# Single-residue changes in a nanobody designed against a RidA family protein

The target was a bacterial RidA family protein.

Target sequence: MARRSIDIEGFEHSNPIPAATRVGPLVMSSITPPFNPGGRSVPDTLEEQIDNLFTHVGKMLEAAGASWDHMAKMTFYVTDPVASRNALNGPWERFFPDPQSRPARHNLQVPDTGGKVLISCTFVAYVED

Starting nanobody, numbered sequentially rather than by an antibody scheme: EVQLVESGGGLVQPGGSLRLSCAASGFTIDDYDMYWVRQAPGKGLEWVSEIEAGGDTTKYPDSVKGRFTISRDNAKNTLYLQMNSLRPEDTAVYYCAKEDFDPSSPPSLYRGQGTLVTVSS

A model of the two together, with the target as the first chain:
Amino acid sequence: MARRSIDIEGFEHSNPIPAATRVGPLVMSSITPPFNPGGRSVPDTLEEQIDNLFTHVGKMLEAAGASWDHMAKMTFYVTDPVASRNALNGPWERFFPDPQSRPARHNLQVPDTGGKVLISCTFVAYVED
Amino acid sequence: EVQLVESGGGLVQPGGSLRLSCAASGFTIDDYDMYWVRQAPGKGLEWVSEIEAGGDTTKYPDSVKGRFTISRDNAKNTLYLQMNSLRPEDTAVYYCAKEDFDPSSPPSLYRGQGTLVTVSS
């Protein structure tokens, strides 16, 4: 199966790393940042950053020919695991309302470097034929 | 190559003023949230000011609000920190910083080598 690289407009960088890739039915992302759409600014709150992540992931899914129903796993890289788990629950239930059909989810703690970013993520999706 | 070079530090008396500069190269500063952070002797990094990408929105912690002003000159690709009413507790190495992201790792701050500010009688 051919491998196809997927990028998000506005996240320019010099390294040869796509935002995501699709190999047959499998969609896998690199790190997705919580930037406000259309640029690289970061909103102040954890909740706004989470909303940005879901917006960007939705765009990557669409560009990959996938949907939220194909989501298998999301991994979140966080500075505060407890606050992030709590803040994620609302969006999680909204995007995955069937409690018998939710993706895997977990947080990994990363160092706080003094910037505004509180959360970023990766995902794996699987597109059925 | 991305570089940030801070300058303008020095010795100043309490109540005095100082203006720090940060010459940026390898990127356009207006495209990024830009920061000043500082590190006092024996302490961790402390956020001091922020200017948002593409606009004039600025933010400060209570410890410096009203005394410090961040600004930029996009034509010179340079960030500034105007520090007024300086106090001994403002003594620190001051760093200019930007958000550093590509999809290989979670976003972090990239900062220069810093410039020392000493506030002392």

All structures and effects on binding were computed, not measured.

1. The first change, G55T, was made in CDR2 of the starting design, the initial incumbent, where glycine had no persistent contact with the target. The G55T variant was predicted to bind about as well as the incumbent and was not kept. Threonine made no lasting contact either, which probably explained the indifference.

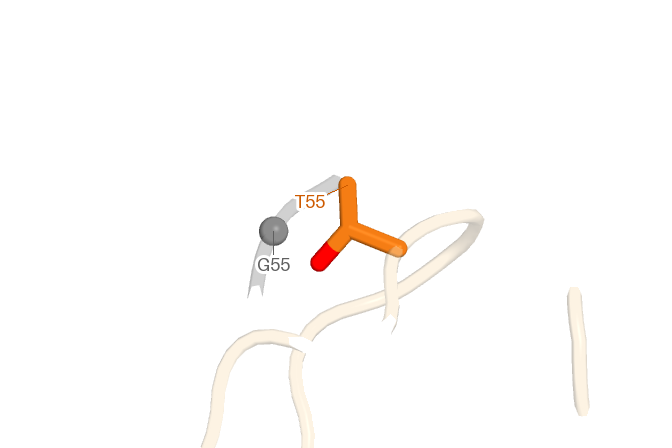
G55T, with no target residue near enough to draw; close-ups show the old side chain in gray, the new one in orange and target residues in blue. The close-ups each come from a single predicted structure, whose polar contacts are dashed; the description keeps to bonds found in a majority of the models.

2. P107T replaced a CDR3 proline that rested against target V117. Given this change, the binder was expected to bind far worse, and proline stayed. The variant could not be placed reliably on the target, so its contacts were unknown. Proline restricts the backbone, and its ring may have held the loop in a shape that fitted.

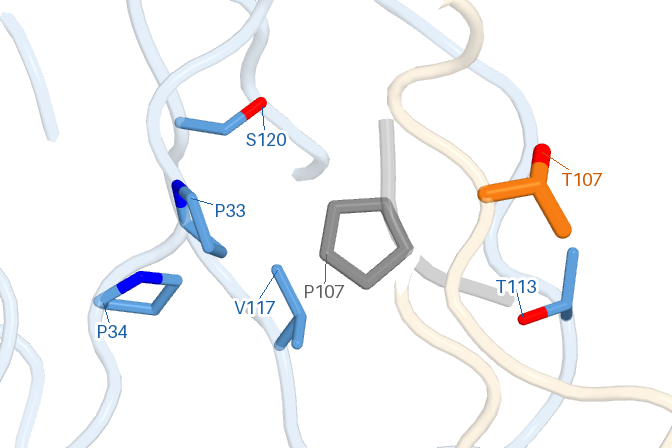
P107T, shown with target P33, P34, T113, V117 and S120.

3. D102T altered a CDR3 aspartate that lay against target H13 and N15 and hydrogen-bonded to the latter. Following this change, the modelled complex was far less stable, and the variant was discarded. No dependable binding geometry emerged. Threonine can form hydrogen bonds, but its short, branched side chain may have been unable to stand in for the carboxylate.

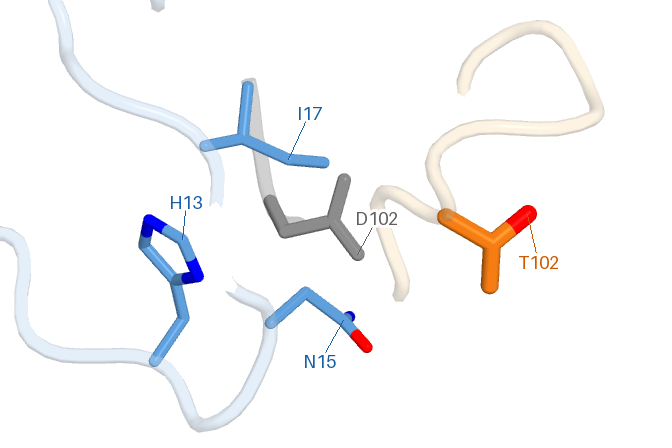
D102T laid onto the incumbent's pose, with target H13, N15 and I17.

4. A53Q lengthened a CDR2 residue that had no consistent partner on the target. Predicted affinity stood roughly level with that of the incumbent, so alanine remained. Glutamine lay against target S41 and hydrogen-bonded to its backbone, while binder P107 gained contact with target F35. The cost of ordering and desolvating a flexible polar side chain may have cancelled these gains.

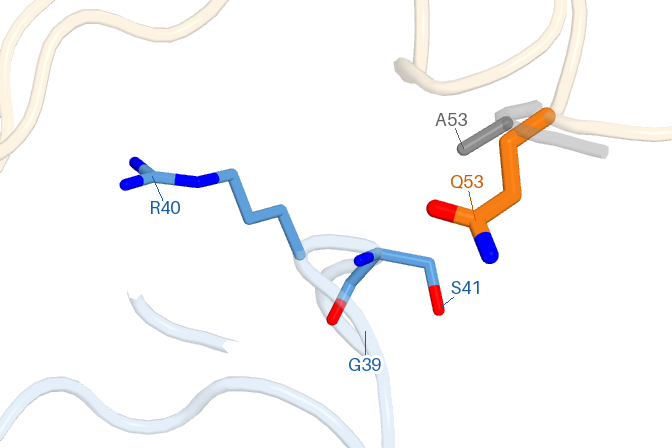
A53Q, shown with target G39, R40 and S41.

5. Y32T exchanged a CDR1 tyrosine that leaned on target R40. The Y32T variant was computed to differ little from the incumbent in binding and was not adopted. Threonine only grazed the arginine, and binder K59 lost its packing against target D44. The aromatic ring therefore seemed to contribute little.

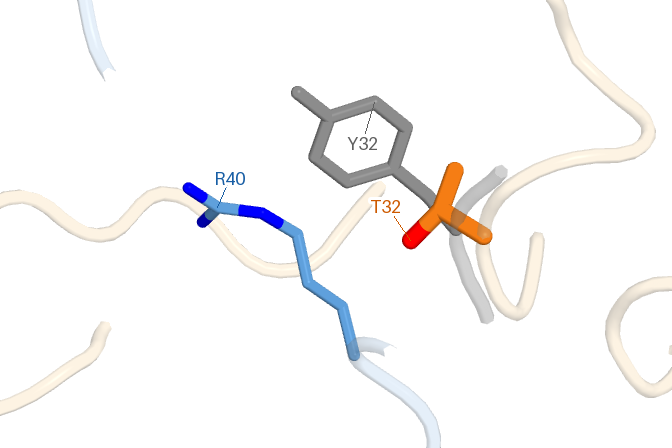
Y32T, shown with target R40.

6. P107L put leucine in place of the CDR3 proline beside target V117. With this change, the binder was predicted to bind far worse, and the incumbent stood. Its position on the target was too uncertain to assign contacts. Since a hydrophobic replacement had failed as a polar one had, the site probably depended on proline's compact shape or backbone constraint.

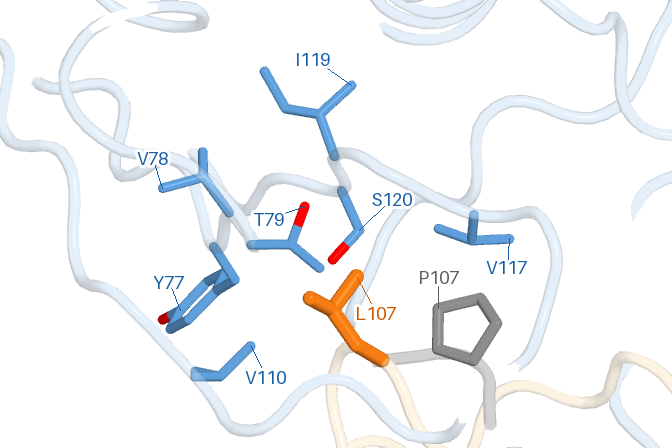
P107L, with target residues including Y77, V110, V117 and S120.

7. F101I changed a CDR3 phenylalanine that nestled against target I31, P33 and F35 and made a backbone hydrogen bond to target R40. Following F101I, the complex was predicted to be much less stable, and phenylalanine was retained. No trustworthy arrangement of the partners was found. Isoleucine is also hydrophobic, so this nonpolar patch probably required the reach and flat face of the ring.

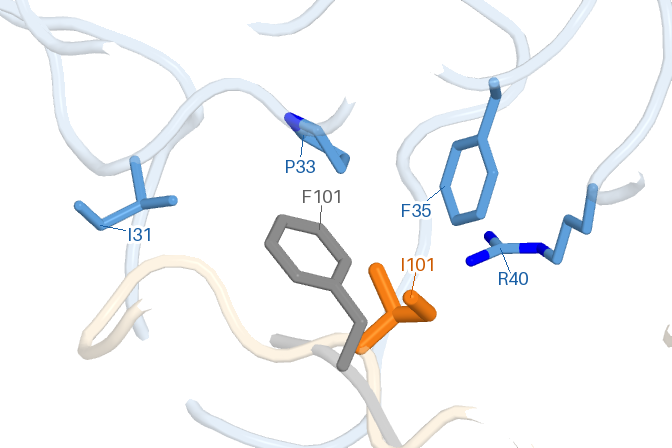
F101I, shown with target I31, P33, F35 and R40.

8. D31E extended a CDR1 aspartate that only brushed target R40. Computed affinity stood about level with the incumbent's, and the change was dropped. Glutamate found no regular partner, and binder L109 lost contact with target G114. Position 31 appeared too peripheral for the length of its acidic side chain to matter.

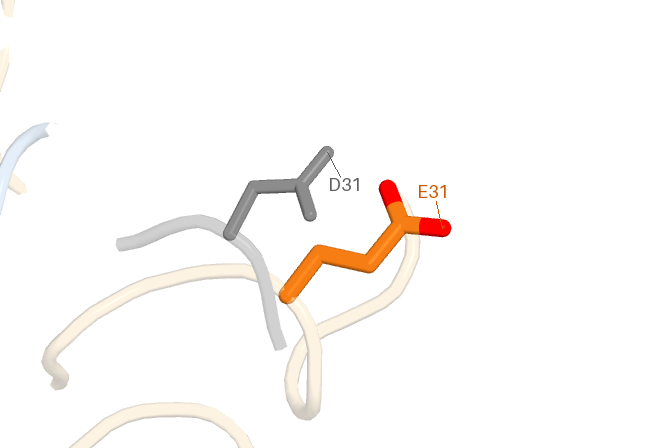
D31E, with no target residue close enough to be shown.

9. P103E replaced a CDR3 proline that sat against target H13 and I17 and shared a backbone-to-backbone hydrogen bond with target I31. The P103E variant was predicted to be a far weaker binder than the incumbent and was rejected. Its placement was unresolved. Glutamate may have loosened the loop while bringing a charge onto a largely nonpolar surface.

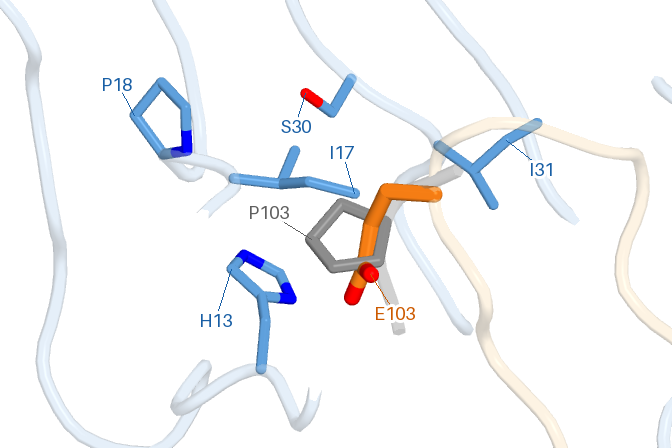
P103E, shown with target H13, I17, P18, S30 and I31.

10. K59N removed a CDR2 lysine that packed and formed a salt bridge with target D44, but also lay near the like charge of target K116. Given K59N, the binder was expected to bind much as before, so lysine stayed. Asparagine made only glancing contact with target K116, and binder L109 no longer rested on target G114. Losing an attraction and a repulsion together may have left the balance unchanged.

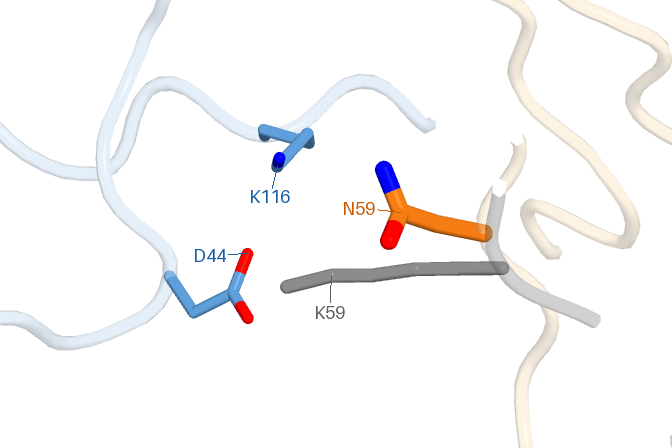
K59N, shown with target D44 and K116.

11. P103W substituted tryptophan for the CDR3 proline that met target H13, I17 and I31. Following this change, the computed complex was far less stable, and the variant was set aside. The model offered no credible binding mode. With glutamate and tryptophan both failing, the simplest inference was that proline's small, rigid ring positioned the backbone for its hydrogen bond.

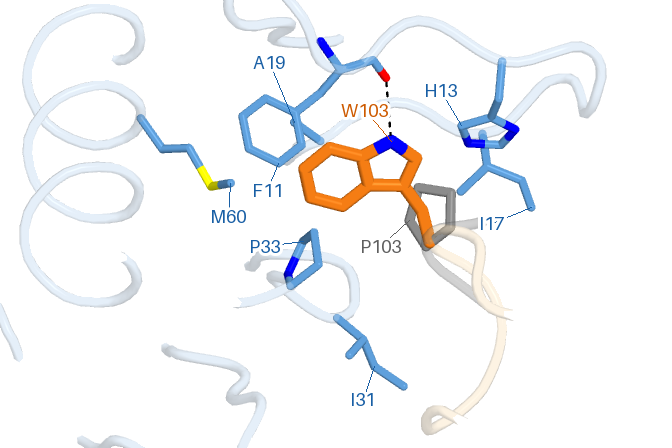
P103W, with target residues including F11, H13, I17, I31 and P33.

12. D102Y put tyrosine in place of the CDR3 aspartate that engaged target H13 and N15. Predicted affinity stood far below that of the incumbent, which was retained. New contacts could not be assigned with confidence. Neither a small nor a large hydroxyl-bearing residue had served here, suggesting that aspartate's charge or hydrogen-bonding geometry mattered.

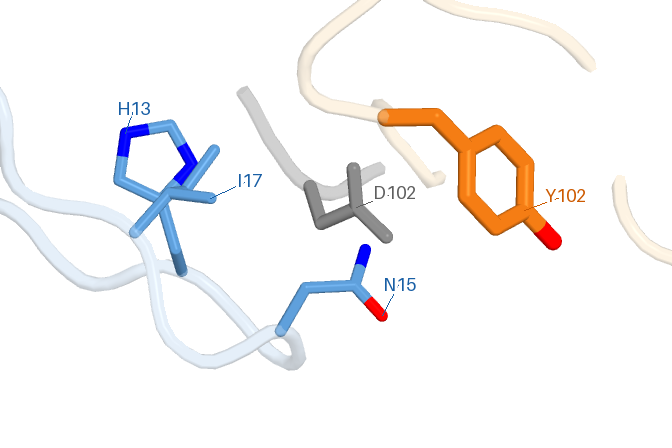
D102Y, shown with target H13, N15 and I17.

13. Y32D introduced an acid in CDR1, where tyrosine lay against target R40. The Y32D variant was predicted to be a stronger binder and became the incumbent. Aspartate kept contact with the arginine. Elsewhere, binder E99 gained packing against target G115 and a hydrogen bond to the backbone of target K116, although binder K98 came near the like charge of target R40 and binder K59 lost its packing on target D44. Because threonine had made no difference, the gain probably came from placing negative charge near the arginine rather than from removing the ring, though no salt bridge was seen.

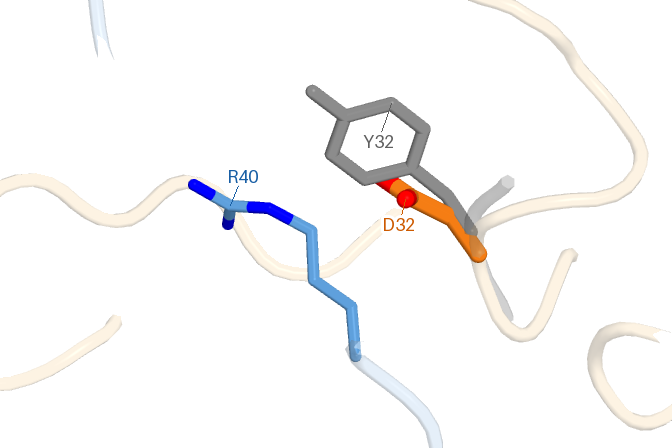
Y32D, shown with target R40.

14. E99L was made in CDR3 of the Y32D design, where glutamate touched target G115 and V117 and hydrogen-bonded to the backbone of target K116 and V117. Given E99L, the binder was expected to bind better, and Y32D+E99L became the incumbent. Leucine settled against target F35 and R40. The binder's framework also joined in: its L45 met target T113, and its W47 lay against target K116 and formed a backbone-to-backbone hydrogen bond with target G114. Binder D33 lost a hydrogen bond to the backbone of target V42, binder E50 stopped packing against target K116, and binder K98 was no longer close to target R40. Nonpolar packing, framework contacts and reduced repulsion plausibly outweighed the lost bonds.

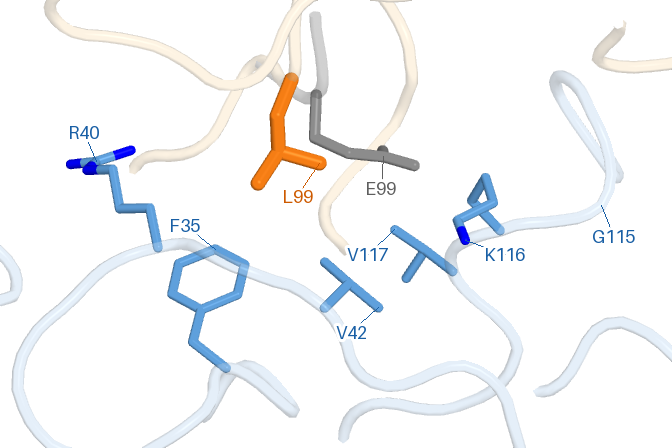
E99L, shown with target F35, R40, V42, G115, K116 and V117.

15. S104I enlarged a CDR3 serine that lightly touched target I17 and I31. Following S104I, the modelled complex was far less stable, and Y32D+E99L remained the incumbent. The variant had no well-defined position on the target. Despite the hydrophobic neighbours, a bulky branched residue may have crowded the site or distorted the loop.

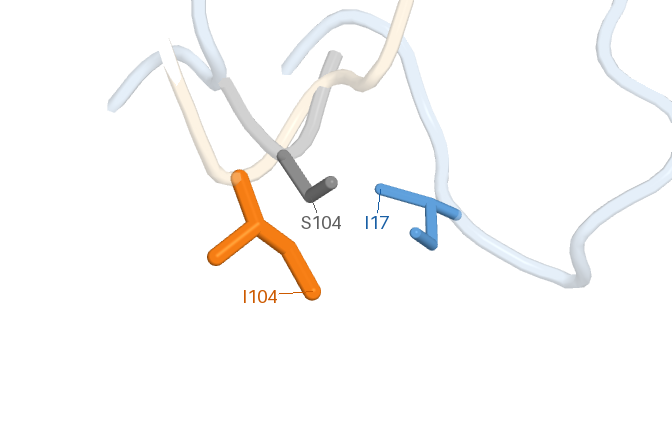
S104I, shown with target I17.

16. D33W replaced a CDR1 aspartate that, in the incumbent, only skimmed target R40 and S41. Predicted affinity after D33W stood far above that of the incumbent, and the change was kept. Tryptophan packed against both residues. Its broad indole ring probably covered surface that aspartate could not, and such rings pair favourably with arginine's flat, positively charged end.

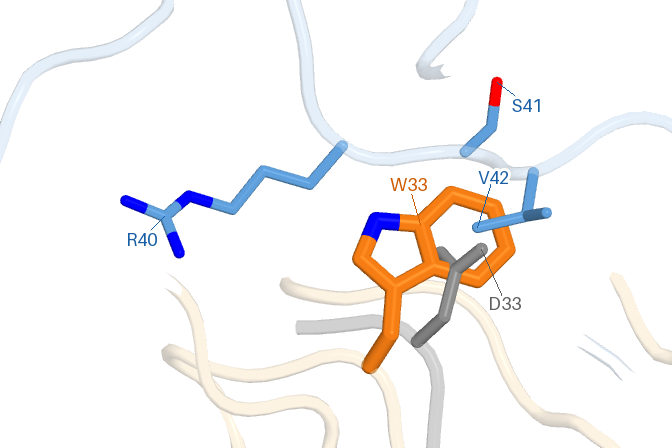
D33W, shown with target R40, S41 and V42.

The best design overall was Y32D+D33W+E99L, which had a confidently modelled interface and was predicted to bind far better than the starting nanobody.

Final sequence: EVQLVESGGGLVQPGGSLRLSCAASGFTIDDDWMYWVRQAPGKGLEWVSEIEAGGDTTKYPDSVKGRFTISRDNAKNTLYLQMNSLRPEDTAVYYCAKLDFDPSSPPSLYRGQGTLVTVSS

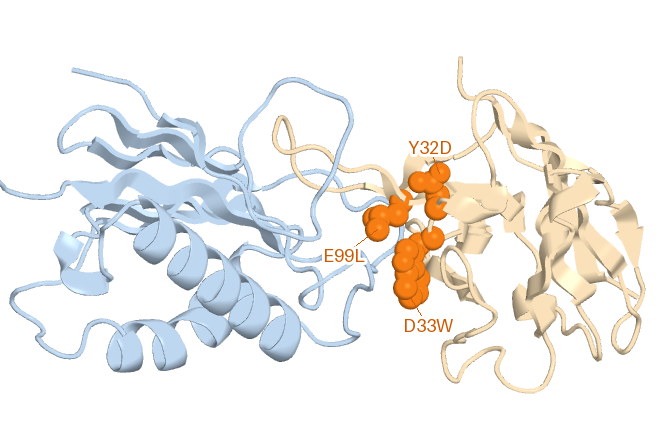
The final complex, with the target in pale blue, the binder in pale orange and the Y32D+D33W+E99L side chains as orange spheres.

Against this target, the predictions favoured an interface carried by a precisely shaped CDR3. The binder did best with aromatic F101 on target I31, P33 and F35, with D102 bonded to target N15, and with prolines at 103 and 107 against target I17 and V117, respectively. Every replacement tried at these positions was strongly disfavoured, as was isoleucine in place of the small binder S104. Hydrophobicity alone was thus no substitute for fit.

The predicted gains clustered around target R40, which favoured a binder with a small acid at 32, a large aromatic at 33 and an aliphatic side chain at 99 that also reached target F35. These changes were added in succession, so the later two were assessed only alongside their predecessors. The changes tried at binder positions 31, 53, 55 and 59 offered little. Overall, the predictions favoured improving charge and packing around target R40 while avoiding disturbance to the binder's proline-rich stretch from 101 to 107.